# Nanobody interface with a non-specific lipid-transfer protein

The target was a non-specific lipid-transfer protein from the Pentapetalae, a group of flowering plants. The site was a largely helical surface, approached by a 118-residue nanobody. All structures were generated by a model, and effects on binding were predicted from them, not measured.

Target sequence: MTRLIGFLAVLWFLSSAANSAPSCPTVTQQVAPCLSFVKGGSDTKPSEACCKGVKELSVNANSRPDREAVCKCLKQVLSSVGNYNPSQVSLLPKKCGLSLNLPPIDKNTDCSKVGMFYHGE

Starting nanobody: ELQLVESGGGLVQAGGSLTVSCAASGFTVSNYDMGWSRQAPGKERELVAYIIREGIPSYEDTVKGRFTISRDNAKNTLYLQMNSLKPEDTAMYYCARIDYSGNYKEYWGQGTQVTVSG

Computed backbone of the complex, before any changes:
Amino acid sequence: MTRLIGFLAVLWFLSSAANSAPSCPTVTQQVAPCLSFVKGGSDTKPSEACCKGVKELSVNANSRPDREAVCKCLKQVLSSVGNYNPSQVSLLPKKCGLSLNLPPIDKNTDCSKVGMFYHGE
Amino acid sequence: ELQLVESGGGLVQAGGSLTVSCAASGFTVSNYDMGWSRQAPGKERELVAYIIREGIPSYEDTVKGRFTISRDNAKNTLYLQMNSLKPEDTAMYYCARIDYSGNYKEYWGQGTQVTVSG
Repeated sequence: MTRLIGFLAVLWFLSSAANSAPSCPTVTQQVAPCLSFVKGGSDTKPSEACCKGVKELSVNANSRPDREAVCKCLKQVLSSVGNYNPSQVSLLPKKCGLSLNLPPIDKNTDCSKVGMFYHGE
Repeated sequence: ELQLVESGGGLVQAGGSLTVSCAASGFTVSNYDMGWSRQAPGKERELVAYIIREGIPSYEDTVKGRFTISRDNAKNTLYLQMNSLKPEDTAMYYCARIDYSGNYKEYWGQGTQVTVSG
């Protein structure tokens, strides 16, 4: 079992380089550690796992269609969680020391029109 | 001792239904984010269903509306109910617990084979 996994991993990396938006389970997995922060509780900082997830999400969304798909998945997850603060969503990059943007995603966000994951500036 | 044991796989005809189970020991399933992955021969493993500890499910587009992830806290078991099965759903199915610290160690057993004949 272990030897087969190692062999396939090399081919796996080559095949996944360019072509598809992250799936909604993957988006959910990456943002799930952030839910305590965006729900506003007593947490004043996102966890390390949350910040890692935000960074990985931004790296995996390389095109405008990818970013739109990620936005739609985030919108679905966040609207299902109940009470959360969209402003806390937009604070995640700064609180994580990341030079990227994330809008205050809520139920009214038009993912075809909003920009996200722009670096710097 | 963390242990995950998948079961309930088998051979079904296209259009049929099957439920696979993942019995957990050493931890409480509702305290963790958990998911079902599948791997067909020659293909990469893909996460097809995920449930966060808050109880919110998420599904890969090709299974949405056909598959349902759920948990039974009394039995400490994760389920994947699969309806309207297609030959492309043929794969080894693994349940996983995701640990966010350090390594993303995926704990899974040997999996359970689902084969859909058309």

Numbering runs sequentially along each chain and follows no antibody scheme. At the start, binder Leu47 and Tyr50 rested on target Pro25, with Tyr50 also covering target Thr28 and Gln29. Binder Ser58 hydrogen-bonded to target Thr28 and the Cys24 backbone. Binder Ile56 lay against target Ser80, and binder Tyr100 against target Pro33 and Ala49.

## CDR2 near target Ala32, and CDR1

In trial 1, incorporating I52V and E54D was predicted to reduce affinity sharply. Binder Ile52 had only grazed target Thr28, Ala32 and Leu35, and binder Glu54 only the last of these. The variant could not be placed reliably, and such marginal contacts did not explain why two conservative shortenings cost so much.

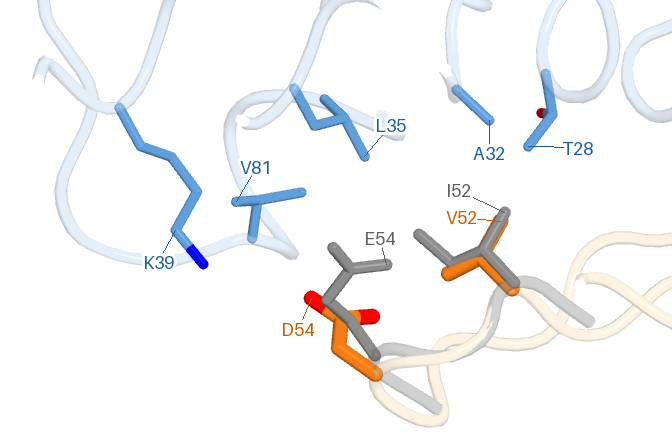
I52V and E54D on the earlier pose near target Thr28, Ala32 and Leu35, with old side chains gray, new ones orange and target residues blue. Here and below, any dashes link polar atoms that lie close in one sampled model; some don't hold up in repeat predictions, and the text doesn't count them.

Trial 2 assessed V29I in CDR1; the modelled binder underperformed the starting design. Neither valine nor the larger isoleucine kept steady contact with the target, so any effect was probably indirect, perhaps through loop shape.

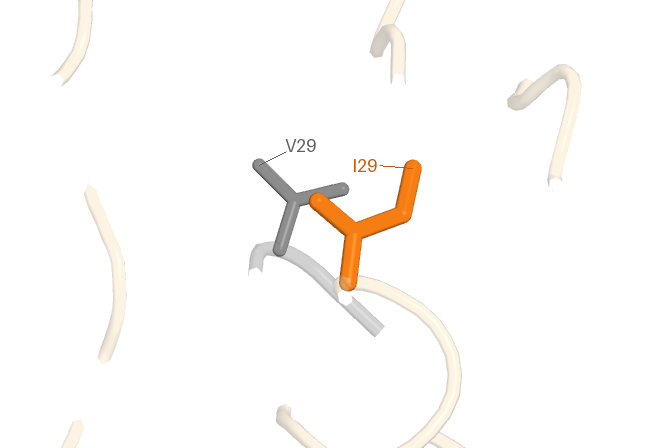
V29I, with no target residue close enough to draw.

Given I52V and P57K in trial 3, the model expected improved binding, and this became the best design so far. Binder Val52 settled against target Ala32, which isoleucine had only brushed, and binder Lys64 gained a hydrogen bond to target Gln76. Position 57 made no steady contact before or after. Replacing its rigid proline may have let CDR2 adjust, but neither mutation was tested alone.

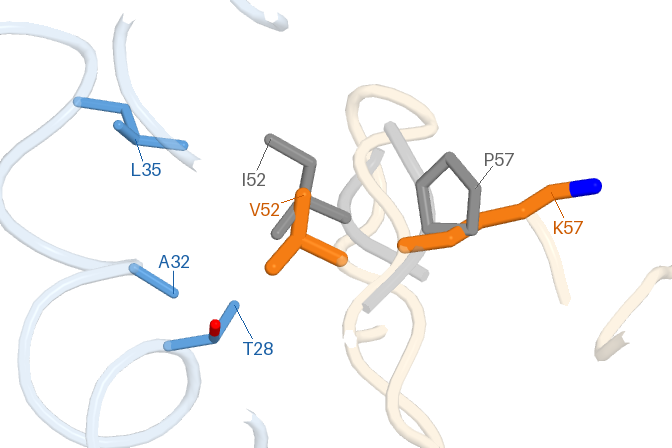
I52V and P57K with target Thr28, Ala32 and Leu35.

V52F with E106L, in trial 4, was predicted to be strongly unfavorable for binding. No dependable pose emerged. Phenylalanine may have been too bulky for valine's place against target Ala32, although the loss of binder Glu106, which had skimmed target Arg3 and Phe7, could also have contributed.

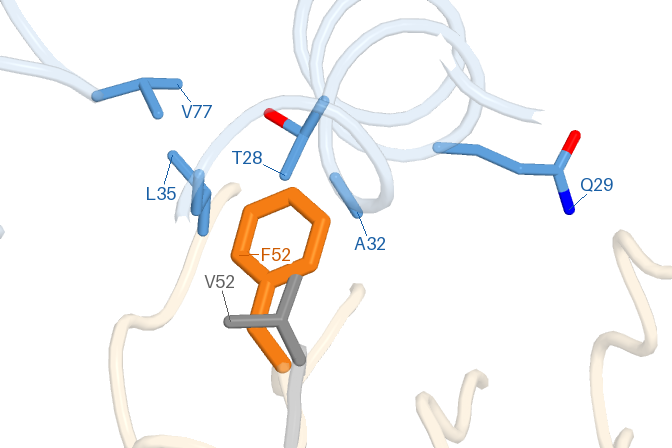
V52F on the earlier pose, near target Thr28, Ala32 and Leu35.

## CDR3 at target Gln29

Incorporating I98T in trial 5 was predicted to boost affinity, and it joined I52V and P57K in the best design so far. Binder Ile98 had leaned on target Gln29, whereas threonine hydrogen-bonded to it, and the pose shifted. A hydroxyl plausibly suited the glutamine's polar amide better than a purely hydrocarbon side chain did.

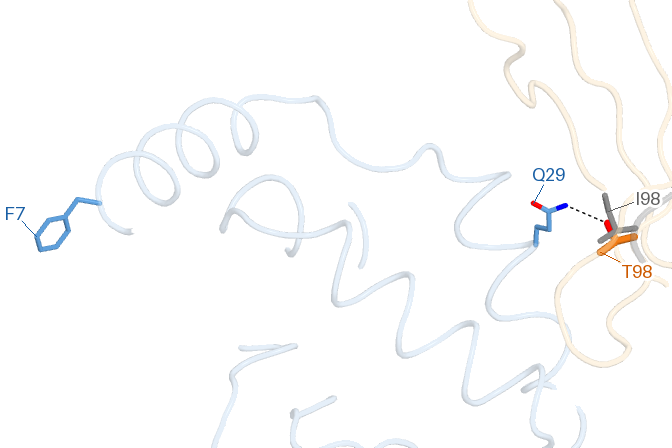
I98T with target Phe7 and Gln29.

Trial 6 assessed T98S; the modelled binder performed like the best design so far, and Thr98 stayed. Serine kept a hydroxyl but scarcely reached target Gln29. Binder Tyr104 instead came to rest on that glutamine and hydrogen-bonded to it, which may have offset the lost bond.

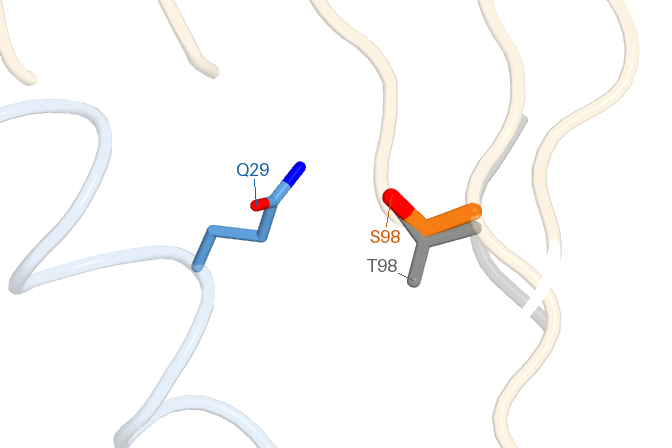
T98S with target Gln29.

## CDR2 and CDR3 along the helix from target Cys24

Given S58D and Y100T in trial 7, the model expected greatly diminished binding. Binder Ser58 had hydrogen-bonded to target Thr28 and the Cys24 backbone. Binder Tyr100 had bonded to the target's Gln29 backbone while covering its Pro33 and Ala49. The variant had no reliable pose, and either the added charge or the missing ring could have been responsible.

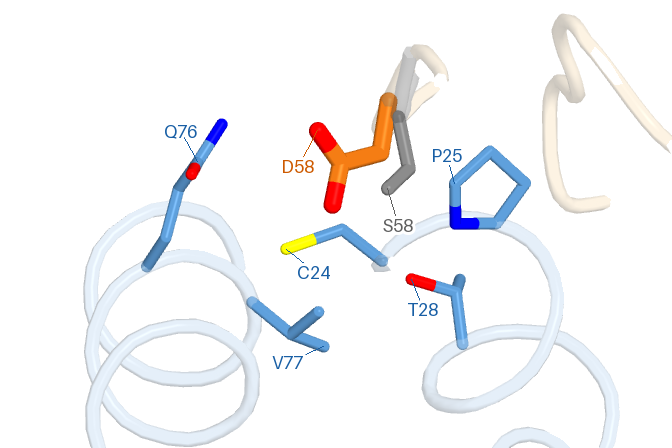
S58D on the earlier pose, near target Cys24, Pro25 and Thr28.

In trial 8, I56F with S58R was computed to be highly unfavorable for binding. Binder Ile56 had fitted against target Val77, Ser80 and Val81, a mostly nonpolar patch suited to an aliphatic side chain. Both replacements added bulk, and arginine also removed the serine hydroxyl. Crowding was a plausible cause, but there was no trustworthy pose to confirm it.

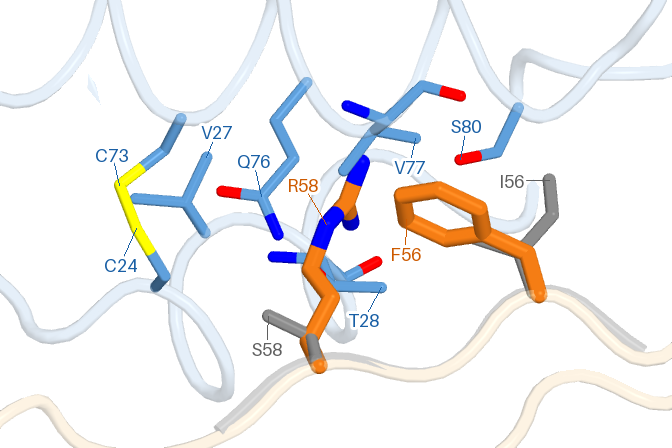
I56F and S58R on the earlier pose, near target Cys24, Thr28, Val77 and Ser80.

Incorporating S58L alone in trial 9 was predicted to reduce affinity severely. The model could not settle on a pose, and here a change at binder position 58 was sufficient. Leucine's side chain cannot make serine's hydrogen bonds to target Cys24 and Thr28 and needs more room, suggesting that this spot preferred a small, polar residue.

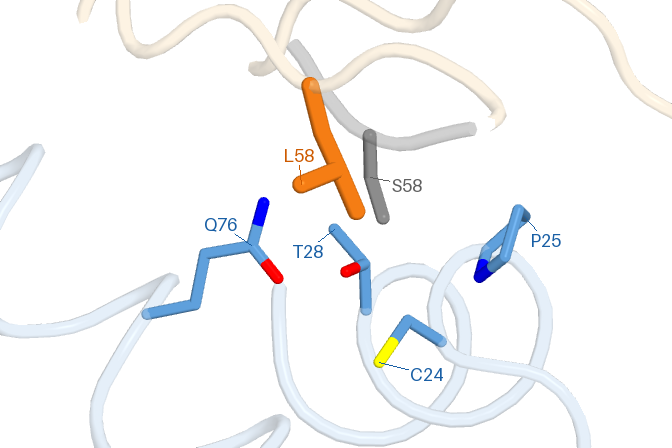
S58L with target Cys24, Pro25, Thr28 and Gln76.

Trial 10 assessed Y50R and T98N; the modelled binder fell far below the best design so far. The ring of binder Tyr50 had spanned target Pro25, Thr28 and Gln29, a surface that flexible, charged arginine might cover poorly. Asparagine might also have failed to reproduce the bond from binder Thr98 to target Gln29. The pose was uncertain, and the two effects could not be separated.

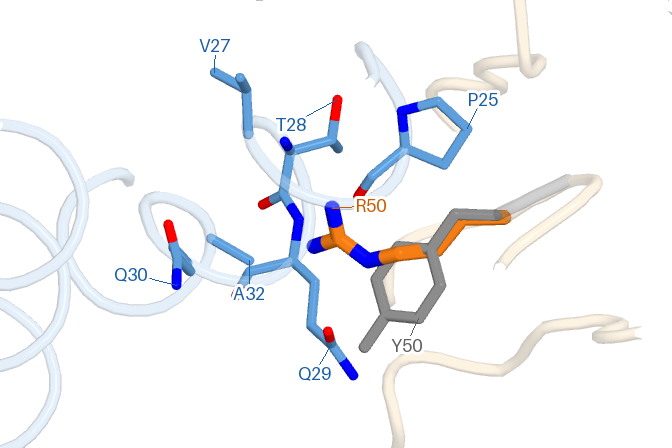
Y50R on the earlier pose, near target Pro25, Thr28 and Gln29.

## CDR3 near target Lys52, and binder position 58

Given Y104H and E106T in trial 11, the model expected essentially unaltered binding, and neither was kept. Binder Tyr104 had lain against target Gln30 and bonded to its backbone, while histidine lay against target Lys52. The hydrogen bond from binder Glu106 to target Gln29 dwindled to a faint contact with threonine. Those two bonds therefore seemed dispensable or replaceable.

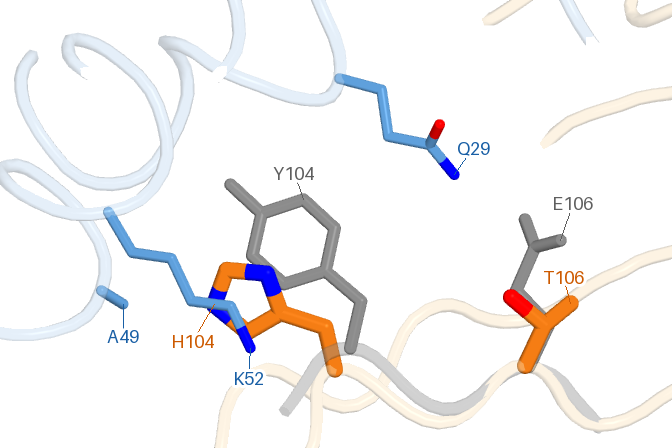
Y104H and E106T with target Gln29, Ala49 and Lys52, the old binder overlaid on the new pose.

S58I with G102Y, in trial 12, was predicted to be unfavorable for binding. Binder Ile58 pressed against target Cys24, Pro25, Thr28, Gln76 and Val77 but made neither of serine's hydrogen bonds. Binder Ile56 also lost target Val77, and binder Lys64 its bond to target Gln76. Binder Tyr102 found no steady partner, where glycine had grazed target Lys52. Broader packing apparently did not repay these losses.

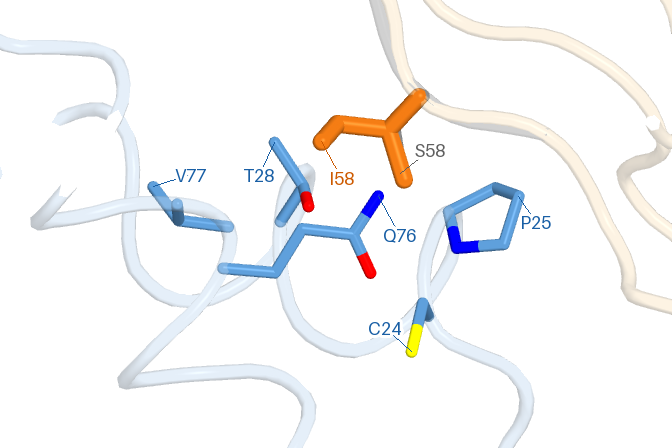
S58I with target Cys24, Thr28, Gln76 and Val77, the old binder overlaid on the new pose.

Incorporating N103D in trial 13 was predicted to leave affinity about the same, so Asn103 stayed. Aspartate turned a glancing contact with target Lys52 into a salt bridge, and the backbone of binder Gly102 bonded to the same lysine. Surface charge pairs often gain little because water already solvates both partners, which may have applied here.

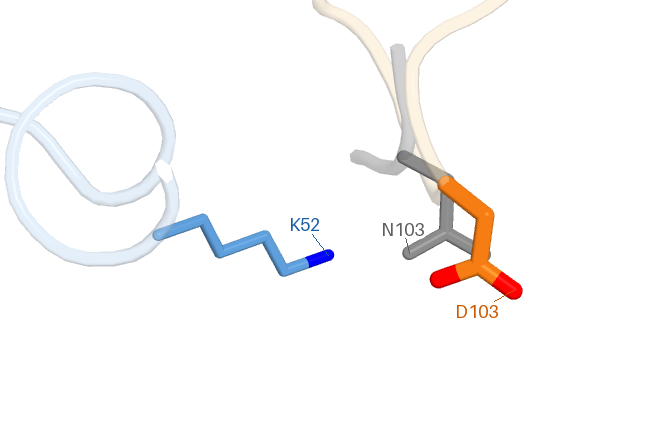
N103D with target Lys52.

Trial 14 assessed S58G and E106T; the modelled binder greatly underperformed the best design so far. It lacked the serine that had bonded to target Cys24 and Thr28 and the glutamate that had bonded to target Gln29, and it could not be placed with confidence. Since E106T had been tolerated alongside Y104H, glycine was the likelier cause, suggesting that small size alone was insufficient at position 58.

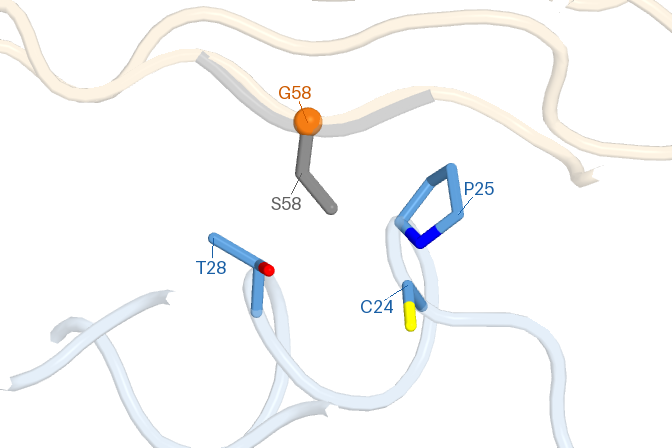
S58G on the earlier pose, near target Cys24, Pro25 and Thr28.

Given N103G in trial 15, the model expected much the same binding, and the mutation was not retained. Glycine, like asparagine, only brushed target Lys52. Together with N103D, this suggested that the side chain here mattered little.

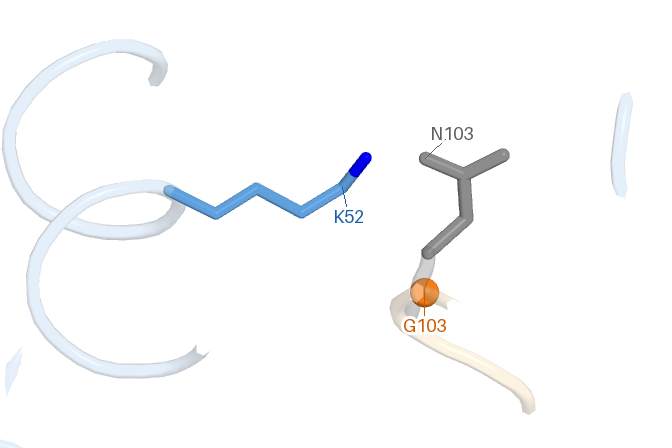
N103G with target Lys52, the old binder overlaid on the new pose.

## The edges of CDR2 and CDR3

In trial 16, E54D with E106V was computed to be roughly neutral for binding and was not carried forward. Binder Asp54 formed a salt bridge with target Lys39, where glutamate had only skimmed target Leu35 and Lys39. Binder Val106 had just faint contacts with target Ile5 and Gln29 in place of a hydrogen bond, and binder Ile56 lost target Val77. Gains and losses may have cancelled.

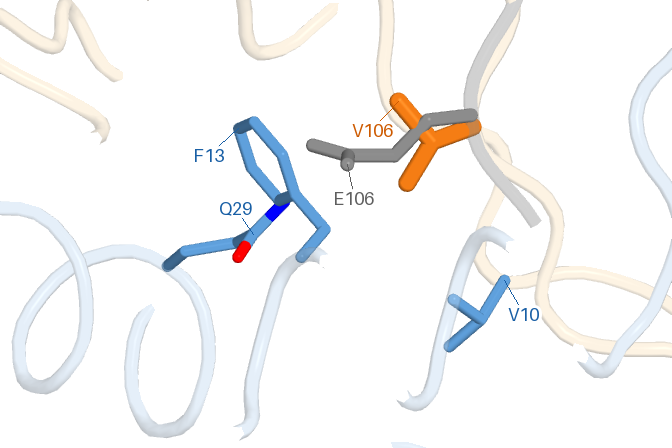
E106V with target Val10, Phe13 and Gln29, the old binder overlaid on the new pose.

Incorporating K57I in trial 17 was predicted to make little difference to affinity, and Lys57 remained. Lysine had made no steady contact, while isoleucine grazed target Gln76, and binder Tyr104 gained packing and a hydrogen bond with target Gln29. A positive charge at position 57 thus appeared unnecessary.

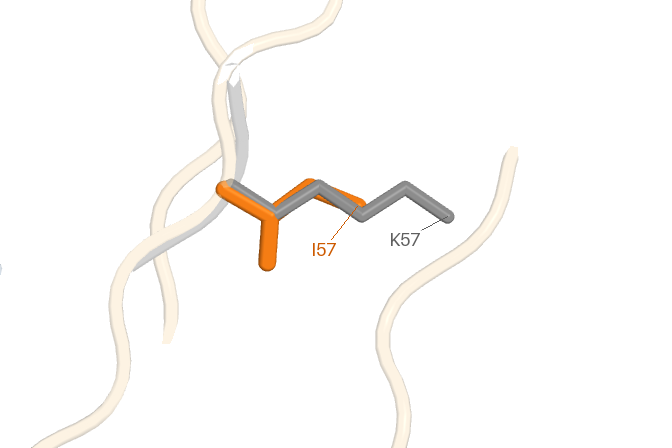
K57I, with no target residue near enough to show.

## The whole interface

The best design overall came from trial 5 and carried I52V, P57K and I98T. It had a confidently modelled interface and was predicted to bind far better than the starting nanobody.

Final nanobody: ELQLVESGGGLVQAGGSLTVSCAASGFTVSNYDMGWSRQAPGKERELVAYIVREGIKSYEDTVKGRFTISRDNAKNTLYLQMNSLKPEDTAMYYCARTDYSGNYKEYWGQGTQVTVSG

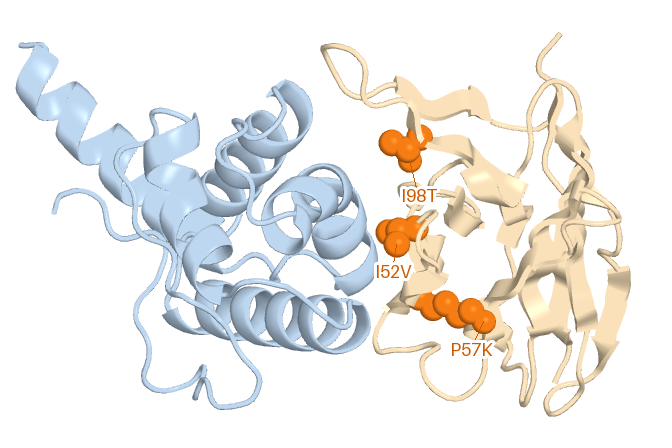
The final complex, with the target pale blue, the binder pale orange and side chains that differ from the start as orange spheres.

The predictions most clearly favored a small hydroxyl side chain at binder position 58, where serine bonded to target Cys24 and Thr28, and a polar partner for target Gln29, with threonine or serine at binder position 98. With less direct support, they favored compact Val52 against target Ala32 together with a non-proline residue at binder position 57. They also pointed to keeping the binder's aromatic Tyr50 and Tyr100 over target Pro25 and Pro33, and its aliphatic Ile56 by target Val77 and Val81, although these were changed only in paired mutations.

Binder positions 103, 104 and 106 tolerated some variation, and variants with new salt bridges to target Lys39 or Lys52 showed no net predicted gain. The predictions argued against replacing binder Ser58 and, more tentatively, against adding bulk at binder positions 29, 52 or 56.